Side-chain swaps in a minibinder against a diguanylate cyclase

The target is a diguanylate cyclase from Desulfobacula toluolica.

Target sequence: MRQKHFLTLLIIDIDDFKKINDCYGHQQGDRILREVADVIQFNVREIDVCARYGGEEFAVVLPYADRRIGGMIAERLRKSISQIKGNFHGTTGITKVTVSIGVAVGPHDILDIHGLIHKADMAMYQAKKDGKNRISYSNVH

Starting binder: MLSFFFFNFGGKLNRPKLIALIKPIITQDELIEAARKELGLDENDPEYKKIKKKAMEETKKIIKEIQ

Predicted starting complex, target first:
Amino acid sequence: MRQKHFLTLLIIDIDDFKKINDCYGHQQGDRILREVADVIQFNVREIDVCARYGGEEFAVVLPYADRRIGGMIAERLRKSISQIKGNFHGTTGITKVTVSIGVAVGPHDILDIHGLIHKADMAMYQAKKDGKNRISYSNVH
Amino acid sequence: MLSFFFFNFGGKLNRPKLIALIKPIITQDELIEAARKELGLDENDPEYKKIKKKAMEETKKIIKEIQ
């Protein structure tokens, strides 16, 4: 009998990215995007798929990851990104890069891909509403 | 071995493109399970784990070619 497998989707959005661009200019915003992408790549498994989902959003697909594993990876990403040391010249505004992460989990064998993406988006939005720099989980299906 | 990560600082993934990234992973999982059953392996068998790892690496290559 086959063991049940889950897939986790993370949607990651850089907090206050418009302010970062306004304070530091778009070249520094692009540098921050690259720094965040590098941190994500360093902190995921070989089998994971990482992609830029939007202008300041990233998606991470975690095959064979349930809520516990997906949550551990999400929290490691959140913490590691918050420790990015930037050289932010000429401003007293934002001194730290943080992300809000939405976590959605679904079963491999009957995966509702559209629903999974929607749930991860909504969870990410909830993380921002709850004060940013955190992860939030979607409701379990 | 480092995970491949695709950067597009001028582009934006939309929902259909994210679906296209997820579908090959699910499809490959189905093929791996069928192969496991045909070979008579349990899920803890080192040979099954090796097959699974290789198949997932091939899936990442396919995804990279789409992007």

All structures and outcomes here are computed predictions, not measurements, and real binding may differ.

1. The starting binder has no reliably modelled position on the target, so its loop residue S3 and helix 1 residue N8 have no known partners. What happens when S3Y/N8Y puts large aromatic rings at both sites?

Prediction: The design ranks lower, and the starting binder remains the current lead. Its placement is still uncertain, so no contacts explain the drop.

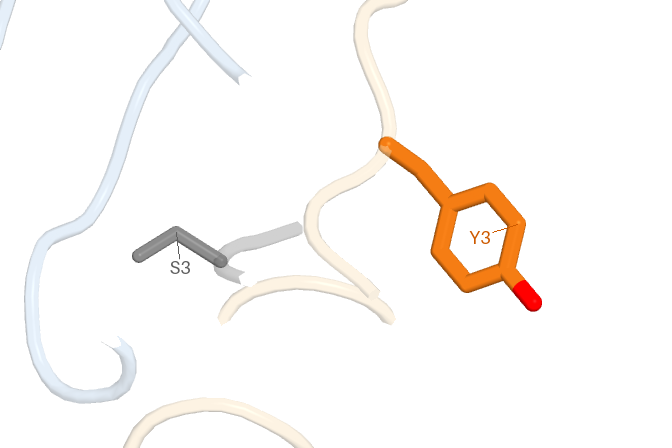
S3Y, with the old binder overlaid on the new pose and no target residue near enough to draw; close-ups show old side chains gray, new ones orange and target residues blue. Each close-up shows one of several predicted models, with close polar atoms joined by dashes; the text follows the consensus of the predictions, so the two can differ.

2. S3L/L18D makes the same loop position hydrophobic and puts an acid in helix 2, where L18 also has no assignable contacts. How does this pair fare?

Prediction: It is disfavored by the calculation and dropped. The binder again finds no definite site. Losing a hydrophobic leucine may matter, but the two swaps cannot be separated.

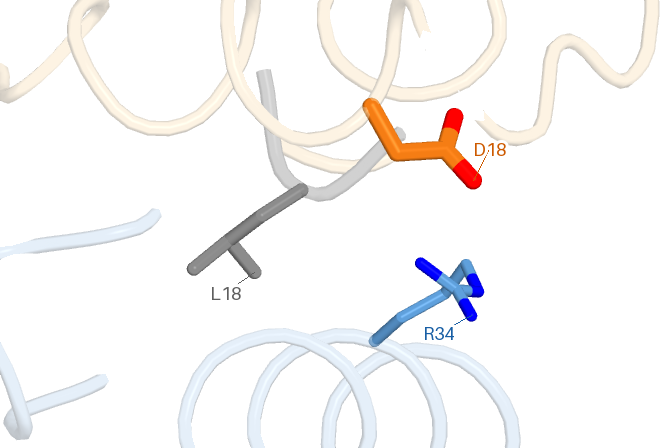
L18D near target R34, with the old binder overlaid on the new pose.

3. Binder E30, in helix 2, likewise has no known partner. What follows from reversing its charge with E30K?

Prediction: The swap is predicted to be helpful and is carried forward. The binder now takes a definite position, with K30 just reaching target D109. A lysine plausibly suits this acidic neighbor better than a glutamate, although no salt bridge is seen.

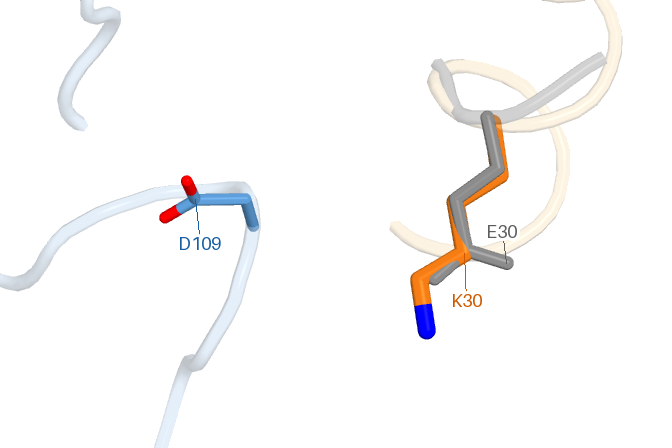
E30K beside target D109.

4. In the current lead, F6 in helix 1 grazes target C50, and K30 lies at the edge of target D109. What does F6M/K30L do?

Prediction: It is expected to reduce affinity and is set aside. The binder can no longer be placed reliably. Removing the positive charge near target D109 may be responsible, though this design does not isolate it.

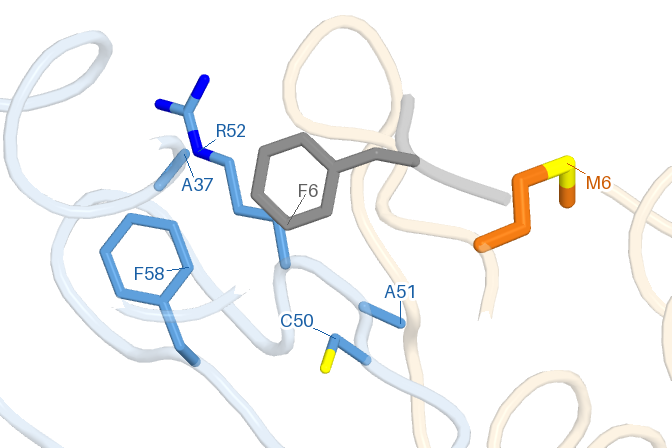
F6M overlaid on the earlier pose, with target A37, C50, A51, R52 and F58.

5. In helix 2, binder E33 rests against target R2 and forms a salt bridge with it, while binder R36 only brushes that arginine. How does E33W/R36D compare?

Prediction: It ranks far lower, and the current lead stands. No dependable binding position remains. Tryptophan cannot keep the salt bridge, a possible cost that the new acid at position 36 apparently does not repay.

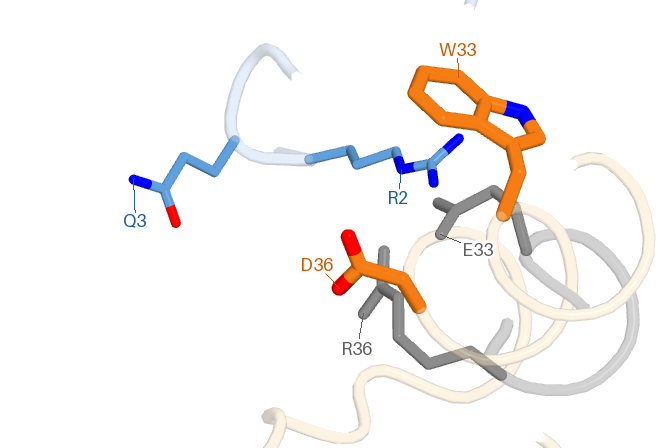
E33W/R36D overlaid on the earlier pose, with target R2 and Q3.

6. Binder loop residue L13 lies against target Y53. K60, in helix 3, hydrogen-bonds to the backbone of target E46 and D48 and contacts target I47, D48 and V49. What comes of L13V/K60Q?

Prediction: The modelled interface improves, and both swaps are kept. V13 contacts target A51 and Y53 and makes a backbone-to-backbone hydrogen bond with target R52. Q60 rests on target I47 and bonds to its backbone, while binder Q67 gains a hydrogen bond to the backbone of target C50. Valine favors an extended backbone, which may help the loop pair with the target strand, though either swap could supply the gain.

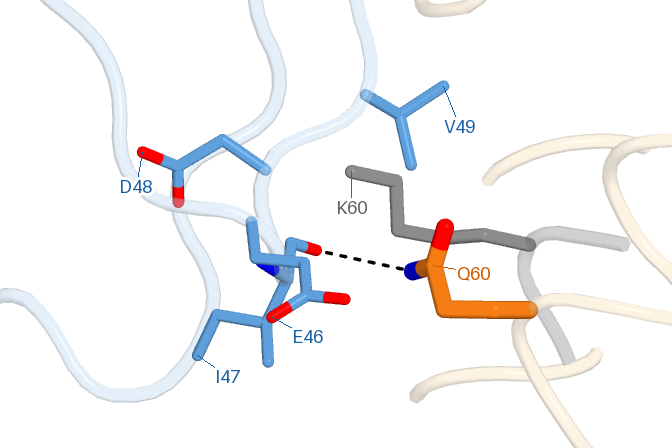
K60Q with target E46, I47, D48 and V49.

7. Binder L21, in helix 2, sits against target V49. What is the effect of a larger hydrophobic side chain, L21F?

Prediction: The swap is predicted to be very harmful and is discarded. The binder loses its defined position, which suggests that a rigid ring does not fit where leucine did.

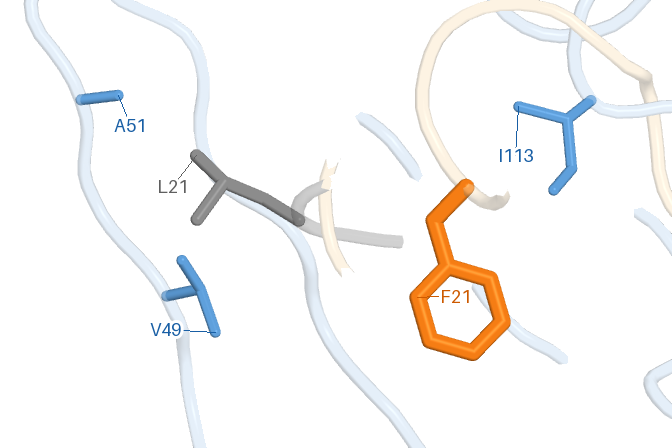
L21F overlaid on the earlier pose, with target V49, A51 and I113.

8. Binder F6 now leans on target Q41, and K23 in helix 2 makes only glancing contact with target I113. Where does F6M/K23Q rank?

Prediction: It ranks higher and becomes the current lead. M6 has no consistent target partner, whereas Q23 settles against target I113. A neutral amide may suit that hydrophobic residue better than a charge does, but the credit cannot be divided. F6M has now appeared in both a losing and a winning pair.

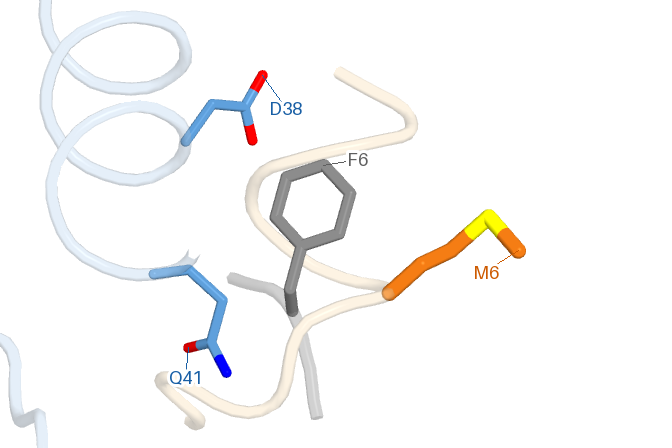
F6M with target D38 and Q41.

9. F9, in binder helix 1, nestles among target A37, I40, C50 and F58. In the binder's loops, N14 grazes target Y53, and E43 lies against target R2 and Q3, forming a salt bridge with R2 and hydrogen bonds to target H5 and the Q3 backbone. What does F9Y/N14M/E43D bring?

Prediction: The modelled interface deteriorates sharply, so none of these is kept. The binder shifts: Y9 only skims target G54 and G55, D43 has no lasting contact, and binder K12 leaves target R52 and G54. New packing of M14 on target Y53 and binder L18 on target L9 does not compensate. The added hydroxyl may suit the hydrophobic patch poorly, and the shorter acid may fall short of its partners.

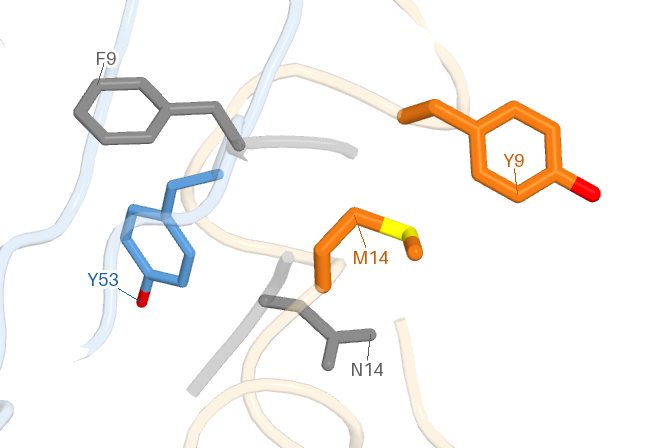
F9Y and N14M with target Y53, the old binder overlaid on the new pose.

10. Along helix 2, L21 contacts target V49, I26 contacts target H108 and L111, and E33 holds its salt bridge with target R2. How does the calculation treat L21F/I26N/E33R?

Prediction: The design is strongly disfavored and is dropped, with no trustworthy placement. L21F alone already did similar damage. A polar N26 beside target L111 and a positive R33 beside target R2 look unsuitable, but their own costs are unknown.

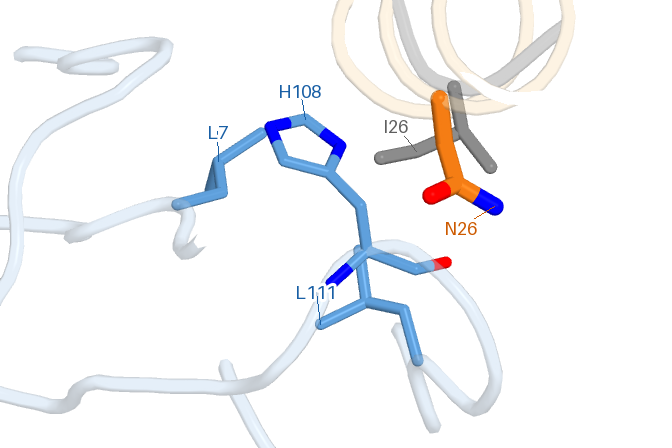
I26N with target L7, H108 and L111.

11. Binder loop residue F5 has no regular partner, while I19 in helix 2 lies across target I113, H114 and I117. What results from F5Y/I19A?

Prediction: The pair is predicted to be harmless but brings no gain, so the current lead stays. Y5 is also unengaged, and A19 keeps only light contact with the same target residues. The bulk of I19 therefore seems dispensable here.

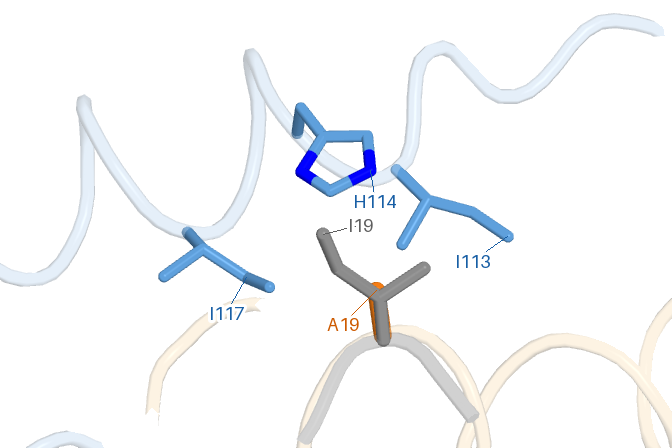
I19A with target I113, H114 and I117.

12. Binder V13 contacts target A51 and Y53 and pairs with the backbone of target R52. I22, in helix 2, fits against target V61, I113 and I117. How does V13A/I22L fare?

Prediction: It is expected to reduce affinity greatly and is not kept. A13 retains only target Y53, losing the backbone bond, and binder K12 leaves target R52 and G54. L22 keeps the old partners and adds target L7, while binder M6 gains target I40, Q41 and C50. The losses point to a loosened loop, although leucine's different shape could also contribute.

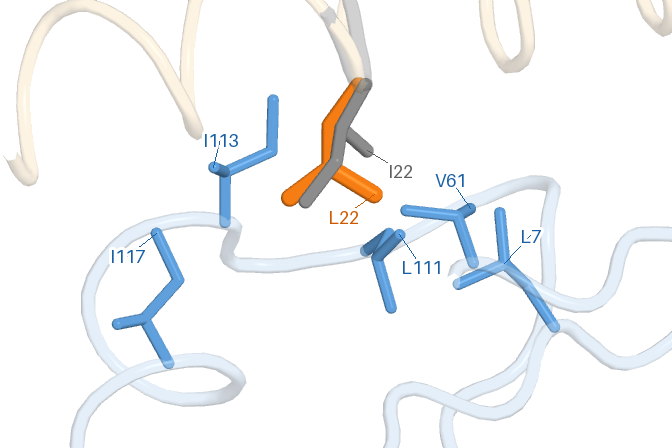
I22L with target L7, V61, L111, I113 and I117.

13. Binder Q60 touches target I47 and hydrogen-bonds to its backbone, and the terminal Q67 bonds to the backbone of target C50. What does Q60T/Q67F change?

Prediction: The design ranks about level, and the current lead is retained. T60 preserves the bond and adds contact with target V49, but F67 finds no stable partner. Binder K52 gains a hydrogen bond to target H5, while like charges approach: binder K52 with target R2, and binder E57 with target E46. These changes may offset one another, or each may matter little.

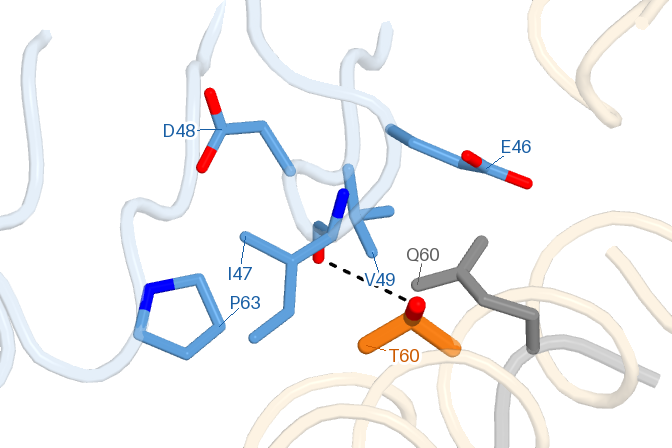
Q60T with target E46, I47, D48, V49 and P63.

14. D29, in binder helix 2, forms a salt bridge with target R2, hydrogen-bonds to target Y64 and rests on target Y64 and H108. Binder E43 has its polar links to target R2, Q3 and H5, and K53 in helix 3 has no persistent contact. What is expected of D29M/E43L/K53R?

Prediction: It is expected to enhance affinity, and all three swaps are carried forward. M29 spreads over target H5, L7, P63, Y64 and H108. L43 merely brushes target Q3 and H5, and R53 stays unengaged. Binder I22 gains target L9, and binder I25 gains target V49 and V61, while binder L21, I26 and E33 lose their packing on target V49, H108 and R2, respectively. Broader hydrophobic packing may outweigh the lost salt bridges, though no swap is tested alone.

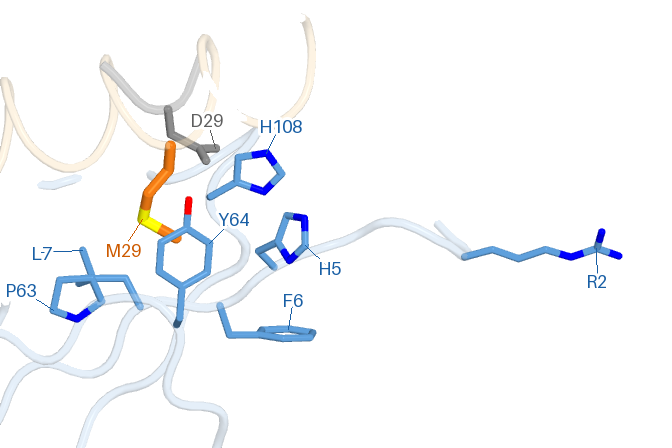
D29M with target R2, H5, F6, L7, P63, Y64 and H108.

15. S3, in the binder's opening loop, makes no sustained contact with the target. What happens when S3G removes its side chain?

Prediction: The swap is predicted to be harmful and is left out. G3 comes just within reach of target Q41, R45 and E46, and binder F7 gains target R52 and F58. These contacts do not explain the decline; added backbone flexibility is one possibility.

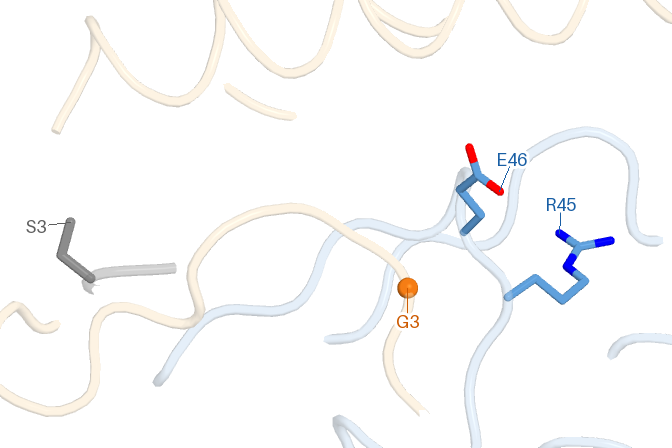
S3G with target R45 and E46, the old binder overlaid on the new pose.

16. Binder F9 now lies against target A37, R52 and F58, with a backbone hydrogen bond to R52. How does F9D compare?

Prediction: The modelled interface deteriorates, and F9 stays. D9 has no lasting contact, binder K12 loses target G54, and binder V13 loses target A51 and its backbone bond with target R52. Instead, binder S3 pairs with the backbone of target C50, and binder F4 meets target A37 and I40. As with tyrosine, a more polar side chain seems unable to hold this largely hydrophobic patch.

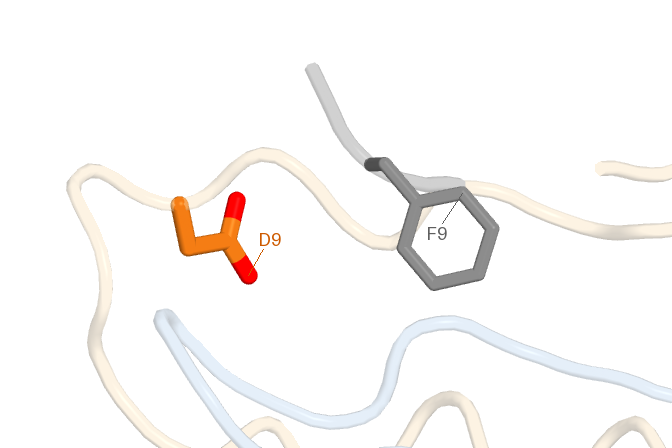
F9D, with the old binder overlaid on the new pose and no target residue near enough to draw.

The best overall is design 14, which carries F6M/L13V/K23Q/D29M/E30K/E43L/K53R/K60Q. It ranks far higher than the start, and its interface is predicted with confidence.

Final binder: MLSFFMFNFGGKVNRPKLIALIQPIITQMKLIEAARKELGLDLNDPEYKKIKRKAMEETQKIIKEIQ

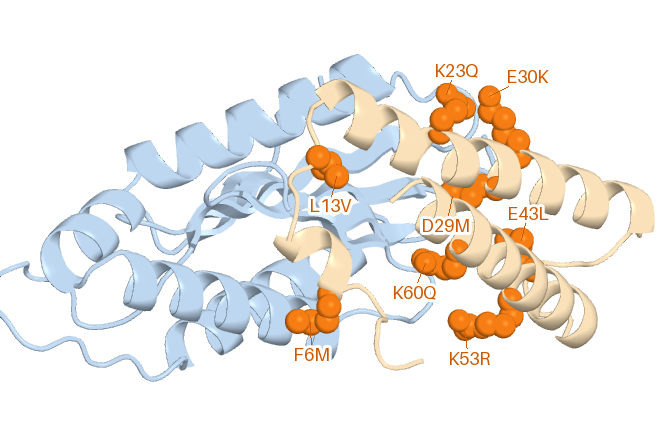
The whole final complex, with the target pale blue, the binder pale orange and side chains that differ from the start as orange spheres.

The predictions favor a hydrophobic face on binder helix 2. L18, I22, I25 and I26 cover target strand residues L7, L9, V49, A59 and V61, along with nearby L111, I113 and I117, and M29 extends this face toward target P63 and Y64. At the edges, lysine is favored over glutamate at binder position 30, near target D109, and binder R15 forms a salt bridge with target D121 that no swap tests.

They also favor phenylalanine at binder position 9, against target A37 and F58, and valine at 13, pairing with the backbone of target R52. At binder position 60, either glutamine or threonine can hydrogen-bond to the backbone of target I47. The evidence for positions 13, 29 and 60 comes from combined swaps, as does the tolerance for alanine at 19.

Within the binder, the calculation disfavors phenylalanine at 21, aspartate at 9 and glycine at 3. Less certainly, since other swaps accompany them, it argues against tyrosine at 9, alanine at 13, an acid at 18, asparagine at 26, and tryptophan or arginine at 33.